Q: The target is a DICT sensory domain-containing protein from Nocardioides, possibly just one domain of it.

Target sequence: MPDATPFESLSRHAAVRRSRKADLLSVSRSIELSFMGEGAATVYVCLQHVDFLTATTVRTYDRMARFGTRVHVYGVGVRSRTDLRDLFTLHDVSPRSPLAYEWNVLILGSRVTTALAAREEAPLPGTRGGDADRRFAFLTTTDPHDVRFAAAALSADAFVA

Starting minibinder: SEEDKKLFKELFEVYSKLFGLLNGDEKKPSPESFKEAFELFKEIFPTKEDIREELKKLKRILQ

Co-folded model of the target and the binder:
């Protein structure tokens, strides 16, 4: 049996909402920025594709790492960023994997757990969309057992290409 | 500038509020957390208009 992705696992336990990428980015920033000054944690980030490893995104997670947080990045082609090997643990994802369509941020802190899990939806017929108009089903949760369970599949390399 | 710092502080406070709602706890921002976020905000939001637009989005999300 293939392991469930974070979105598949967590969507059984949390209400799923929809948003455009632009709004989802703000939710993701809220989670990421709130952990900037926290102590050591482990963060699992699924960002679909290496193209989304922008300078700003790298800077965000690098600032978390300054406080001892370990950062794992999943996406299609992310290992091509050899300049980031000393900052993050990079995990290539097959473009055929359902994980390649997910935007997840899982934070495992000693006192706090938080997750954003999102899956990109197909565009509706007749929809014209740039990147900001891409649609996602998403959820957030702070349930420590659910977040740890979802992260376990990532940490076991279940989706590594 | 002082205007920019005020806007960034408001932005950080709204992000902290959203985070608290997600965690079920009220998490008070620390000066160290704001210091780190402030440097990143200057890169993400190069103009005051960018900051104001993000504040509008966050307030909508918080409804």
């Amino acid at each position: 049996m293939p392991d469930a992705t974070p979105f598949e696992s967590l969507s059984r336990h949390a209400a799923v909402r929809r948003s455009r990428k632009a709004d989802l980015l703000s939710v993701s920033r809220s989670i990421e920025l709130s952990f900037m000054g926290e102590g050591a944690a482990t963060v699992y980030v699924c960002l679909q594709h290496v193209d989304f490893l922008t300078a700003t995104t790298v800077r965000t997670y690098d600032r978390m790492a300054r406080f001892g947080t370990r950062v794992h990045v999943y996406g299609v082609g992310v290992r091509s960023r050899t300049d980031l090997r000393d900052l993050f643990t990079l995990h290539d994802v097959s473009p055929r994997s359902p994980l390649a369509y997910e935007w997840n941020v899982l934070i495992l802190g000693s006192r706090v757990t938080t997750a954003l899990a999102a899956r990109e939806e197909a565009p509706l017929p007749g929809t014209r969309g740039g990147d900001a108009d891409r649609r996602f089903a998403f959820l957030t949760t702070t349930d420590p057992h659910d977040v740890r369970f979802a992260a376990a599949a990532l940490s076991a390399d279940a989706f590594v290409a | 500038s002082e205007e920019d710092k005020k806007l960034f502080k408001e932005l950080f406070e709204v992000y902290s509020k959203l985070f608290g709602l997600l965690n079920g706890d009220e998490k008070k921002p620390s000066p160290e957390s704001f210091k780190e976020a402030f440097e990143l905000f200057k890169e993400i939001f190069p103009t005051k208009e960018d900051i104001r637009e993000e504040l509008k989005k966050l307030k909508r999300i918080l409804q």

A: All structures here, and every gain or loss in binding, are computational predictions that no measurement has confirmed.

Q: What happens when the binder takes Tyr15 to Phe, Ser33 to Arg and Ile44 to Trp?

A: This mutant is predicted to be strongly deleterious. In the starting design, Tyr15 rests against the target's Arg29, Ser30 and Leu33, Ser33 grazes its Met36 and Gly37, and Ile44 meets its Thr56. The mutant has no reliable modelled placement, so no single replacement can be blamed. The start remains the baseline.

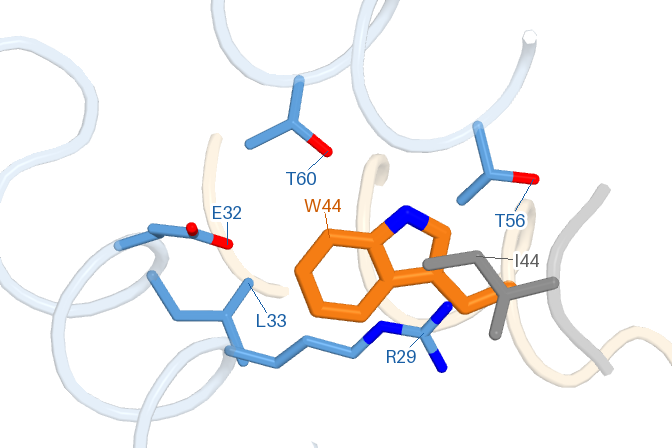
Ile44 to Trp near target Arg29, Leu33, Thr56 and Thr60, with the old side chain gray, the new one orange and target residues blue. Each close-up shows one of several predicted models, with close polar atoms joined by dashes; the text counts only contacts that most of the models share.

Q: And Leu22 to Phe, Lys27 to Ile, Glu36 to Ile and Ile44 to Trp?

A: A large predicted gain makes this the baseline. At the end of the first helix, Leu22 met only the target's Thr140, whereas Phe22 also reaches its Arg17, Val27 and Phe138. In the following loop, Ile27 trades a salt bridge to target Glu38 for contact with Leu33 and Ser34. In the second helix, Ile36 gives up a salt bridge to target Arg63 but stays against Met36 and Phe67. Trp44 leaves target Thr56 to cover Arg29, Leu33 and Thr60, hydrogen bonding to the last. Burying more nonpolar surface probably outweighs the lost charge pairs, though the credit belongs to the set.

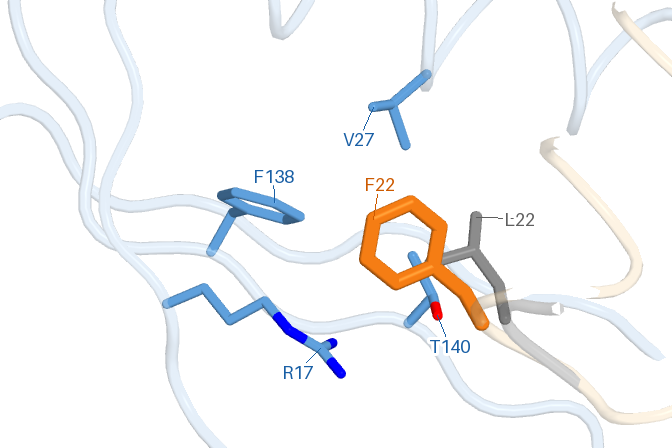
Leu22 to Phe among target Arg17, Val27, Phe138 and Thr140, with the old binder laid onto the new pose.

Q: What about Pro29 to Leu, in the binder's first loop?

A: It is predicted to be beneficial and joins the baseline. Proline made no lasting contact, while leucine reaches the target's Met36. The longer side chain plausibly extends the hydrophobic patch around that methionine.

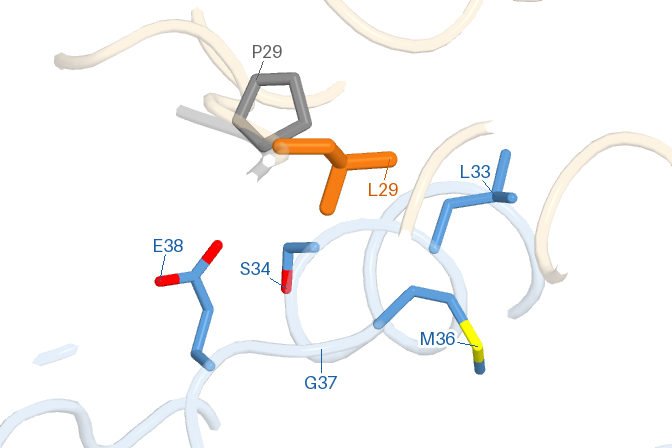
Pro29 to Leu beside the target stretch from Leu33 to Glu38, including Met36.

Q: How do Leu18 to Asp, Ser33 to Pro, Phe45 to Tyr and Glu54 to Asn fare?

A: They underperform badly in silico, and the binder shifts position. Leu18 lay against the target's Ser26, Val27 and Ser30, but Asp18 only brushes its Thr142. Pro33 meets target Phe67, losing serine's hydrogen bonds to the Met36 and Gly37 backbone. Tyr45 hardly reaches target Arg29, which Phe45 leaned on, and Asn54 keeps a hydrogen bond to target Ser26 but loses the Arg29 salt bridge. Burying a charge and putting proline in a helix are both plausible costs.

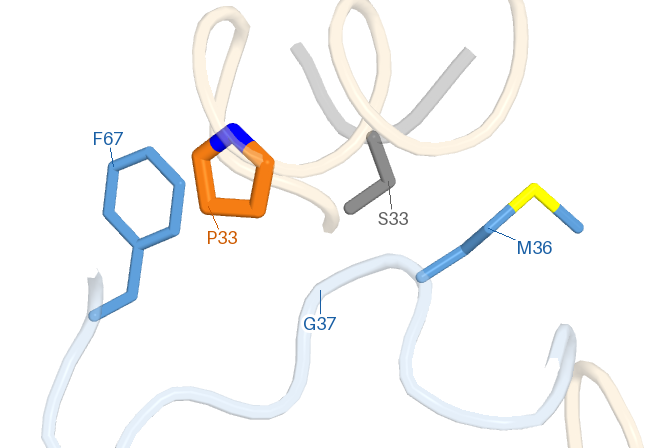
Ser33 to Pro near target Met36, Gly37 and Phe67.

Q: What does Ser33 to Arg do alone?

A: It is predicted to be neutral, so the baseline stands. Arginine hydrogen bonds to the target backbone at Leu33, Ser34 and Met36 and forms a salt bridge with Glu38. Meanwhile, binder Leu40 loses target Thr60, and binder Phe45 and Glu54 lose target Arg29, which may cancel the benefit.

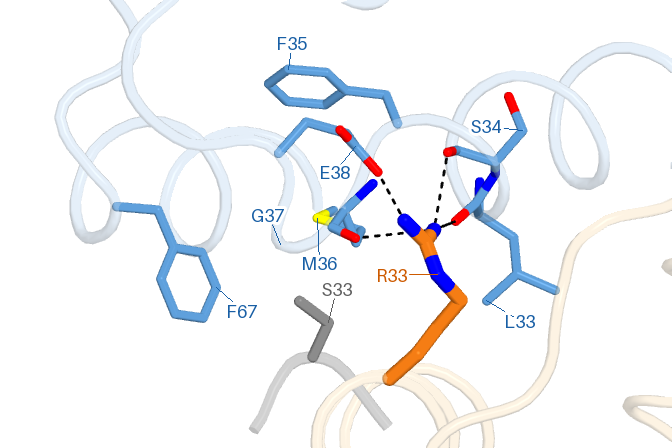
Ser33 to Arg beside target Leu33, Ser34, Met36 and Glu38.

Q: And Leu40 to Ser, in the second helix?

A: The result is a predicted loss. Leucine sits against the target's Met36, Thr60 and Arg63, while serine offers only a hydrogen bond to Arg63. Salt bridges from binder Glu39 and Glu54 also disappear. In this setting, a small polar group seems a poor substitute for leucine's bulk.

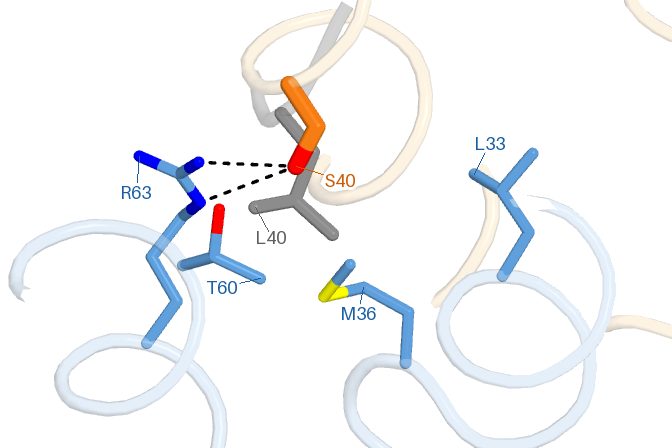
Leu40 to Ser near target Leu33, Met36, Thr60 and Arg63.

Q: What comes of Phe22 to Trp, Leu40 to Lys, Glu43 to Asp and Lys57 to Ile?

A: The combination is predicted to be severely deleterious, with no trustworthy bound structure. In the baseline, Phe22 nestles by the target's Phe138, Leu40 meets its Met36, Glu43 pairs with its Arg59, and Lys57, in the third helix, hydrogen bonds to its Ser26 and Ala22 backbone. Tryptophan could be too large, or Lys40 repelled by target Arg63, but the causes cannot be separated.

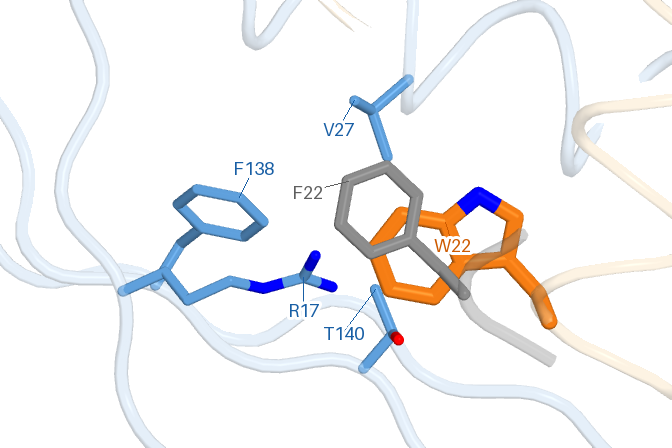
Phe22 to Trp among target Arg17, Val27, Phe138 and Thr140.

Q: How about Phe41 to Tyr, in the second helix?

A: It brings a large predicted loss. Both rings touch the target's Leu33, and binder Glu43 even gains a hydrogen bond to target Thr56, so the contacts do not explain it. The added hydroxyl may be costly in nonpolar surroundings.

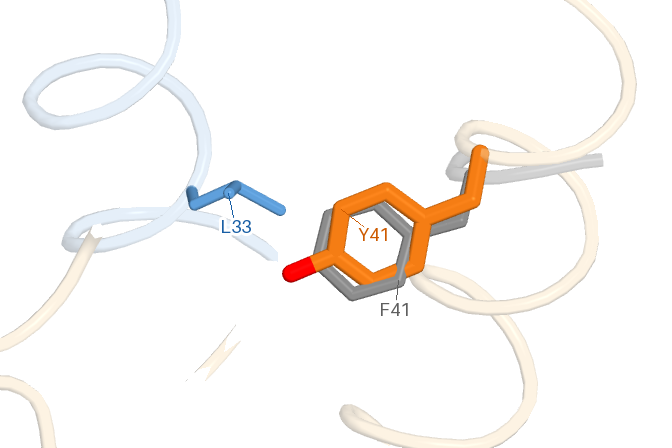
Phe41 to Tyr next to target Leu33.

Q: And Tyr15 to Glu, in the first helix?

A: This mutant falls far below the baseline in silico and has no dependable docked position. Tyrosine lies along a target helix, across Ser26, Arg29, Ser30 and Leu33. Glutamate might seem a partner for that arginine, but the ring's broad surface apparently matters more.

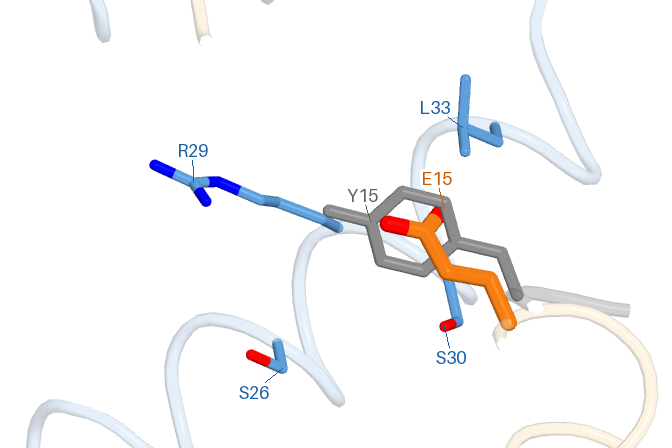
Tyr15 to Glu facing target Ser26, Arg29, Ser30 and Leu33.

Q: What about Asn23 to Thr, Ser33 to Met, Glu43 to Asp and Trp44 to Tyr?

A: A heavy loss is predicted, and the complex is too uncertain to read. The replacements affect Asn23's hydrogen bond to target Thr140, Ser33's bonds to the target backbone, Glu43's pairing with target Arg59 and Trp44's hold on target Arg29 and Thr60. Methionine cannot mimic serine's hydroxyl and tyrosine covers less than tryptophan, but neither is tested alone.

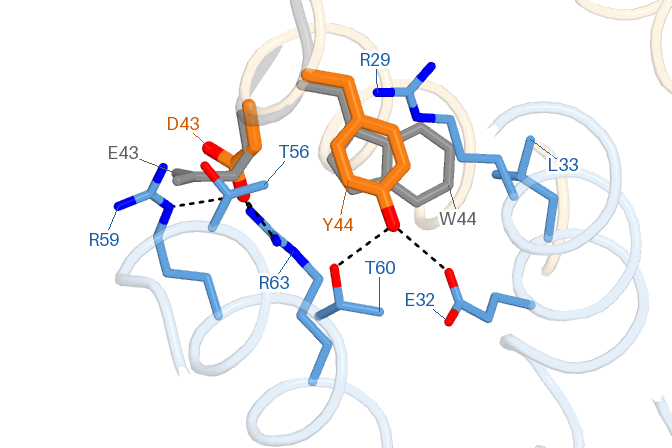
Trp44 to Tyr and Glu43 to Asp near target Arg29, Arg59, Thr60 and Arg63.

Q: And the binder's Ser30 to Pro, Ile36 to Met, Leu40 to Phe and Phe45 to Asn?

A: These are predicted to be highly deleterious, leaving no credible pose. Binder Ser30, in a loop, had no stable contact. Ile36 and Leu40 flanked the target's Met36, and Phe45 met its Arg29. Reshaping that hydrophobic pair or stiffening the loop might spoil the fit.

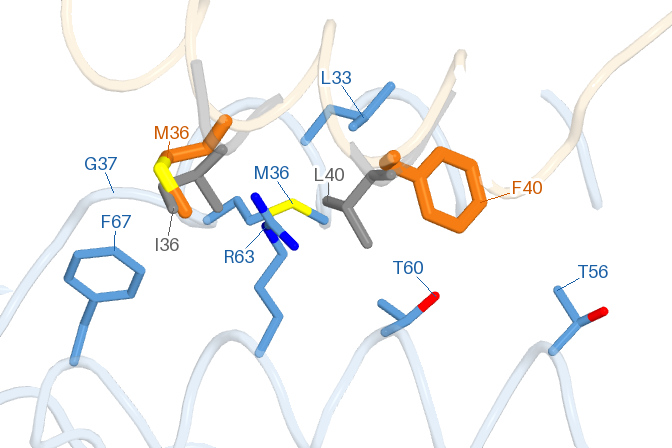
Ile36 to Met and Leu40 to Phe around target Met36, Thr60, Arg63 and Phe67.

Q: What if Asn23 to Thr, Ser33 to Arg and Leu40 to Ser come together?

A: The prediction is neutral, and the baseline is kept. Thr23 still touches the target's Thr142 but drops the hydrogen bond to its Thr140. Arg33 pairs with target Glu38, and Ser40 bonds to target Arg63. Since Ser40 alone is a predicted loss, its companions seem to compensate.

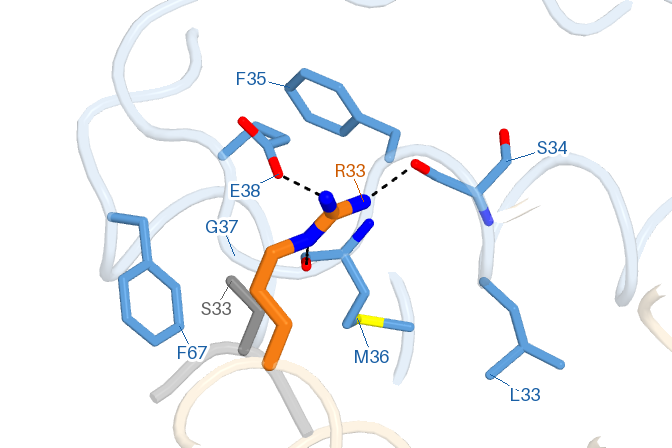
Ser33 to Arg near target Met36, Gly37 and Glu38.

Q: And Tyr15 to Phe with Ser33 to Arg and Leu40 to Ser?

A: This one underperforms by a wide margin in silico, with no convincing bound arrangement. It differs from the previous mutant only in having Phe15 and retaining Asn23. Removing a hydroxyl from the ring over target Ser30 may matter here, or Thr23 may have been what compensated.

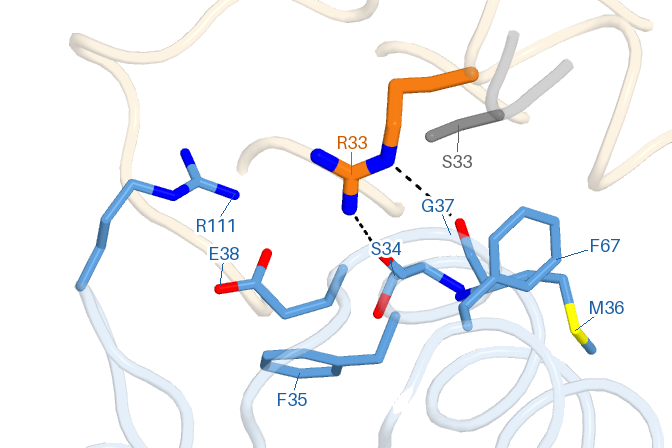
Ser33 to Arg near target Ser34, Met36, Glu38 and Phe67.

Q: What does Glu39 to Gln do, in the second helix?

A: It is predicted to be neutral and is not adopted. Glutamate forms salt bridges with the target's Arg63 and Arg66, while glutamine only skims Arg63. Those pairs appear dispensable, perhaps because water competes for them.

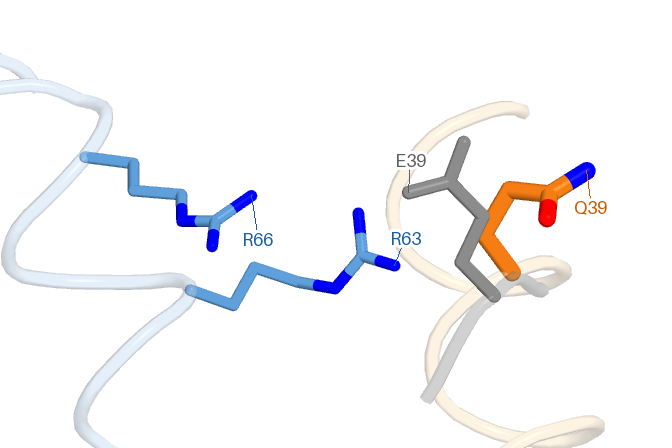
Glu39 to Gln near target Arg63 and Arg66.

Q: How do Asn23 to Thr, Ser33 to Arg and Glu43 to Asp fare?

A: Together they outperform the baseline in silico and replace it. Thr23 keeps contact with the target's Thr142, and Arg33 hydrogen bonds to its Met36 backbone. Glu43 paired only with target Arg59, whereas the shorter Asp43 bridges Arg59 and Arg63. That may help, although Asp43 is never isolated and also appears in mutants with large predicted losses. Some contacts from binder Leu40, Trp44 and Phe45 fade.

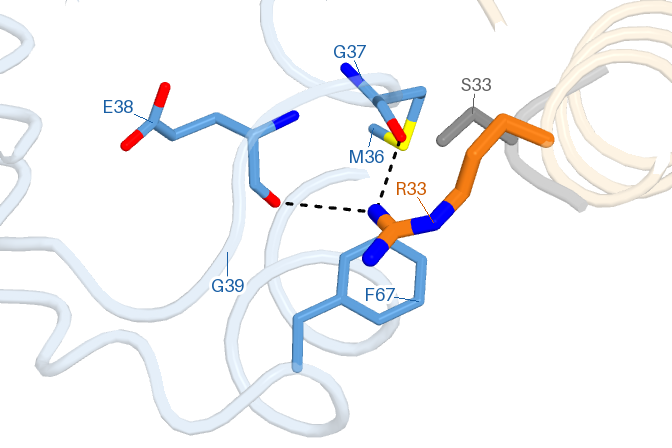
Ser33 to Arg beside target Met36, Gly37 and Glu38.

Q: What about Tyr15 to Phe, Phe41 to Leu and Ile61 to Leu?

A: No real change is predicted, so the baseline stays. Phe15 covers the same target residues as tyrosine, Leu41 still meets target Leu33, and Leu61, in the third helix, still touches target Asp23. The hydroxyl at position 15 is evidently unnecessary in this setting, so the earlier losses with Phe15 probably depend on the accompanying residues.

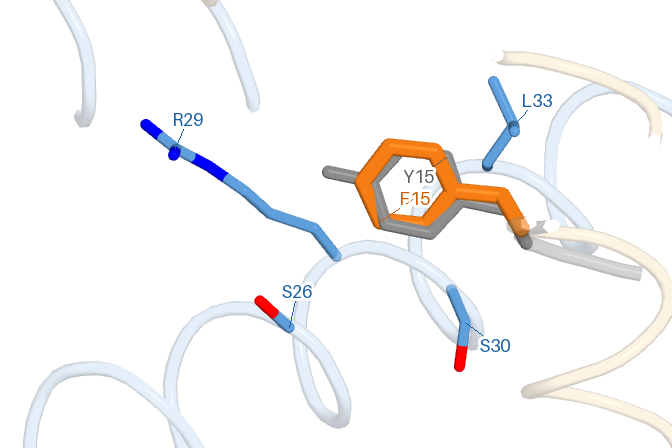
Tyr15 to Phe against target Ser26, Arg29, Ser30 and Leu33.

Q: And Phe12 to Leu, Tyr15 to Phe and Phe41 to Leu?

A: This mutant is also predicted to be neutral and is set aside. Leucines at binder positions 12 and 41 both preserve contact with the target's Leu33, and Phe15 retains tyrosine's contacts. Nonpolar character seems to matter more than aromaticity at 12 and 41.

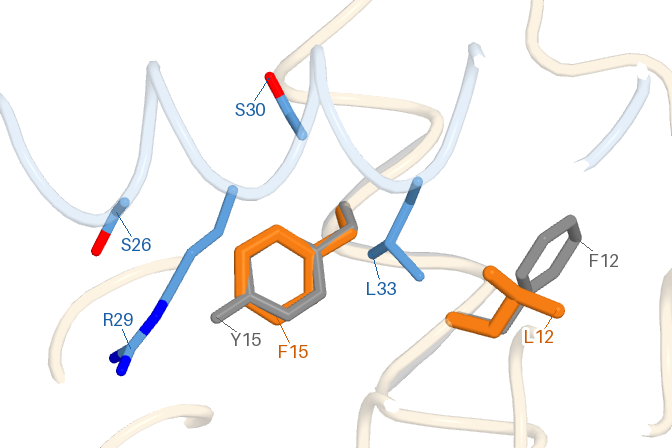
Tyr15 to Phe and Phe12 to Leu near target Ser26, Arg29, Ser30 and Leu33.

Q: What happens with Leu18 to Ile, Arg33 to Gln, Trp44 to Tyr and Glu54 to Leu?

A: There is a steep predicted loss, and the binder cannot be placed with confidence. In the baseline, Leu18 meets target Val27, while Arg33, Trp44 and Glu54 hydrogen bond to the target's Met36 backbone, Thr60 and Ser26 respectively. Leucine cannot make that last bond, and Tyr44 again accompanies a loss, but neither is established as the cause.

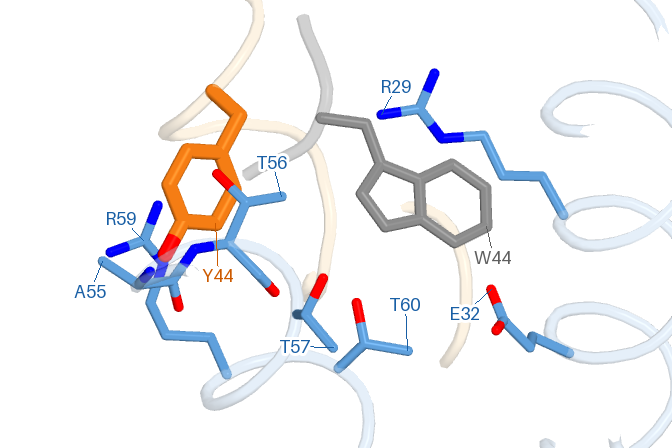
Trp44 to Tyr near target Arg29, Thr56 and Thr60, with the mutant laid onto the earlier design's pose.

Q: Which design is best overall?

A: The current baseline, which far outperforms the start in silico and has a confidently modelled interface. It carries Leu22 to Phe, Asn23 to Thr, Lys27 to Ile, Pro29 to Leu, Ser33 to Arg, Glu36 to Ile, Glu43 to Asp and Ile44 to Trp.

Its sequence: SEEDKKLFKELFEVYSKLFGLFTGDEIKLSPERFKIAFELFKDWFPTKEDIREELKKLKRILQ

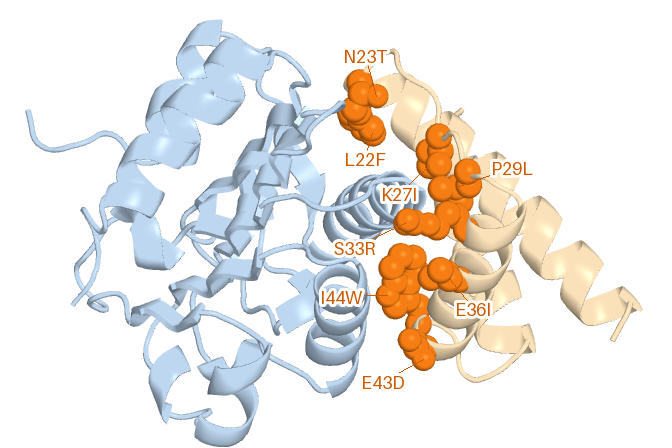
The whole final complex, with the target pale blue, the binder pale orange and side chains that differ from the start as orange spheres.

Q: What does this target want from a binder?

A: The predictions favor broad hydrophobic coverage of the target helix around Ser30 and Leu33. That means an aromatic ring at binder position 15, Leu18, Phe19 and Ile27, and phenylalanine or leucine at 12 and 41. Binder Phe22 reaches the strands bearing target Phe138 and Thr140, Ile36 and Leu40 flank target Met36, and Trp44 spans target Arg29 and Thr60. Binder Leu29 is favored too, although its Met36 contact does not persist in the final model.

Around these, the preferred design sets binder Asp43 against target Arg59 and Arg63, Arg33 against the target backbone, Glu54 and Lys57 against target Ser26, and Arg60 against target Asp23. Salt bridges appear negotiable, since several disappear without a predicted penalty.

The predictions argue against glutamate at binder position 15, tyrosine at 41 and, unless other changes compensate, serine at 40. Aspartate at 18, proline at 33, tryptophan at 22 and tyrosine at 44 are suspect, though only on evidence from combined replacements.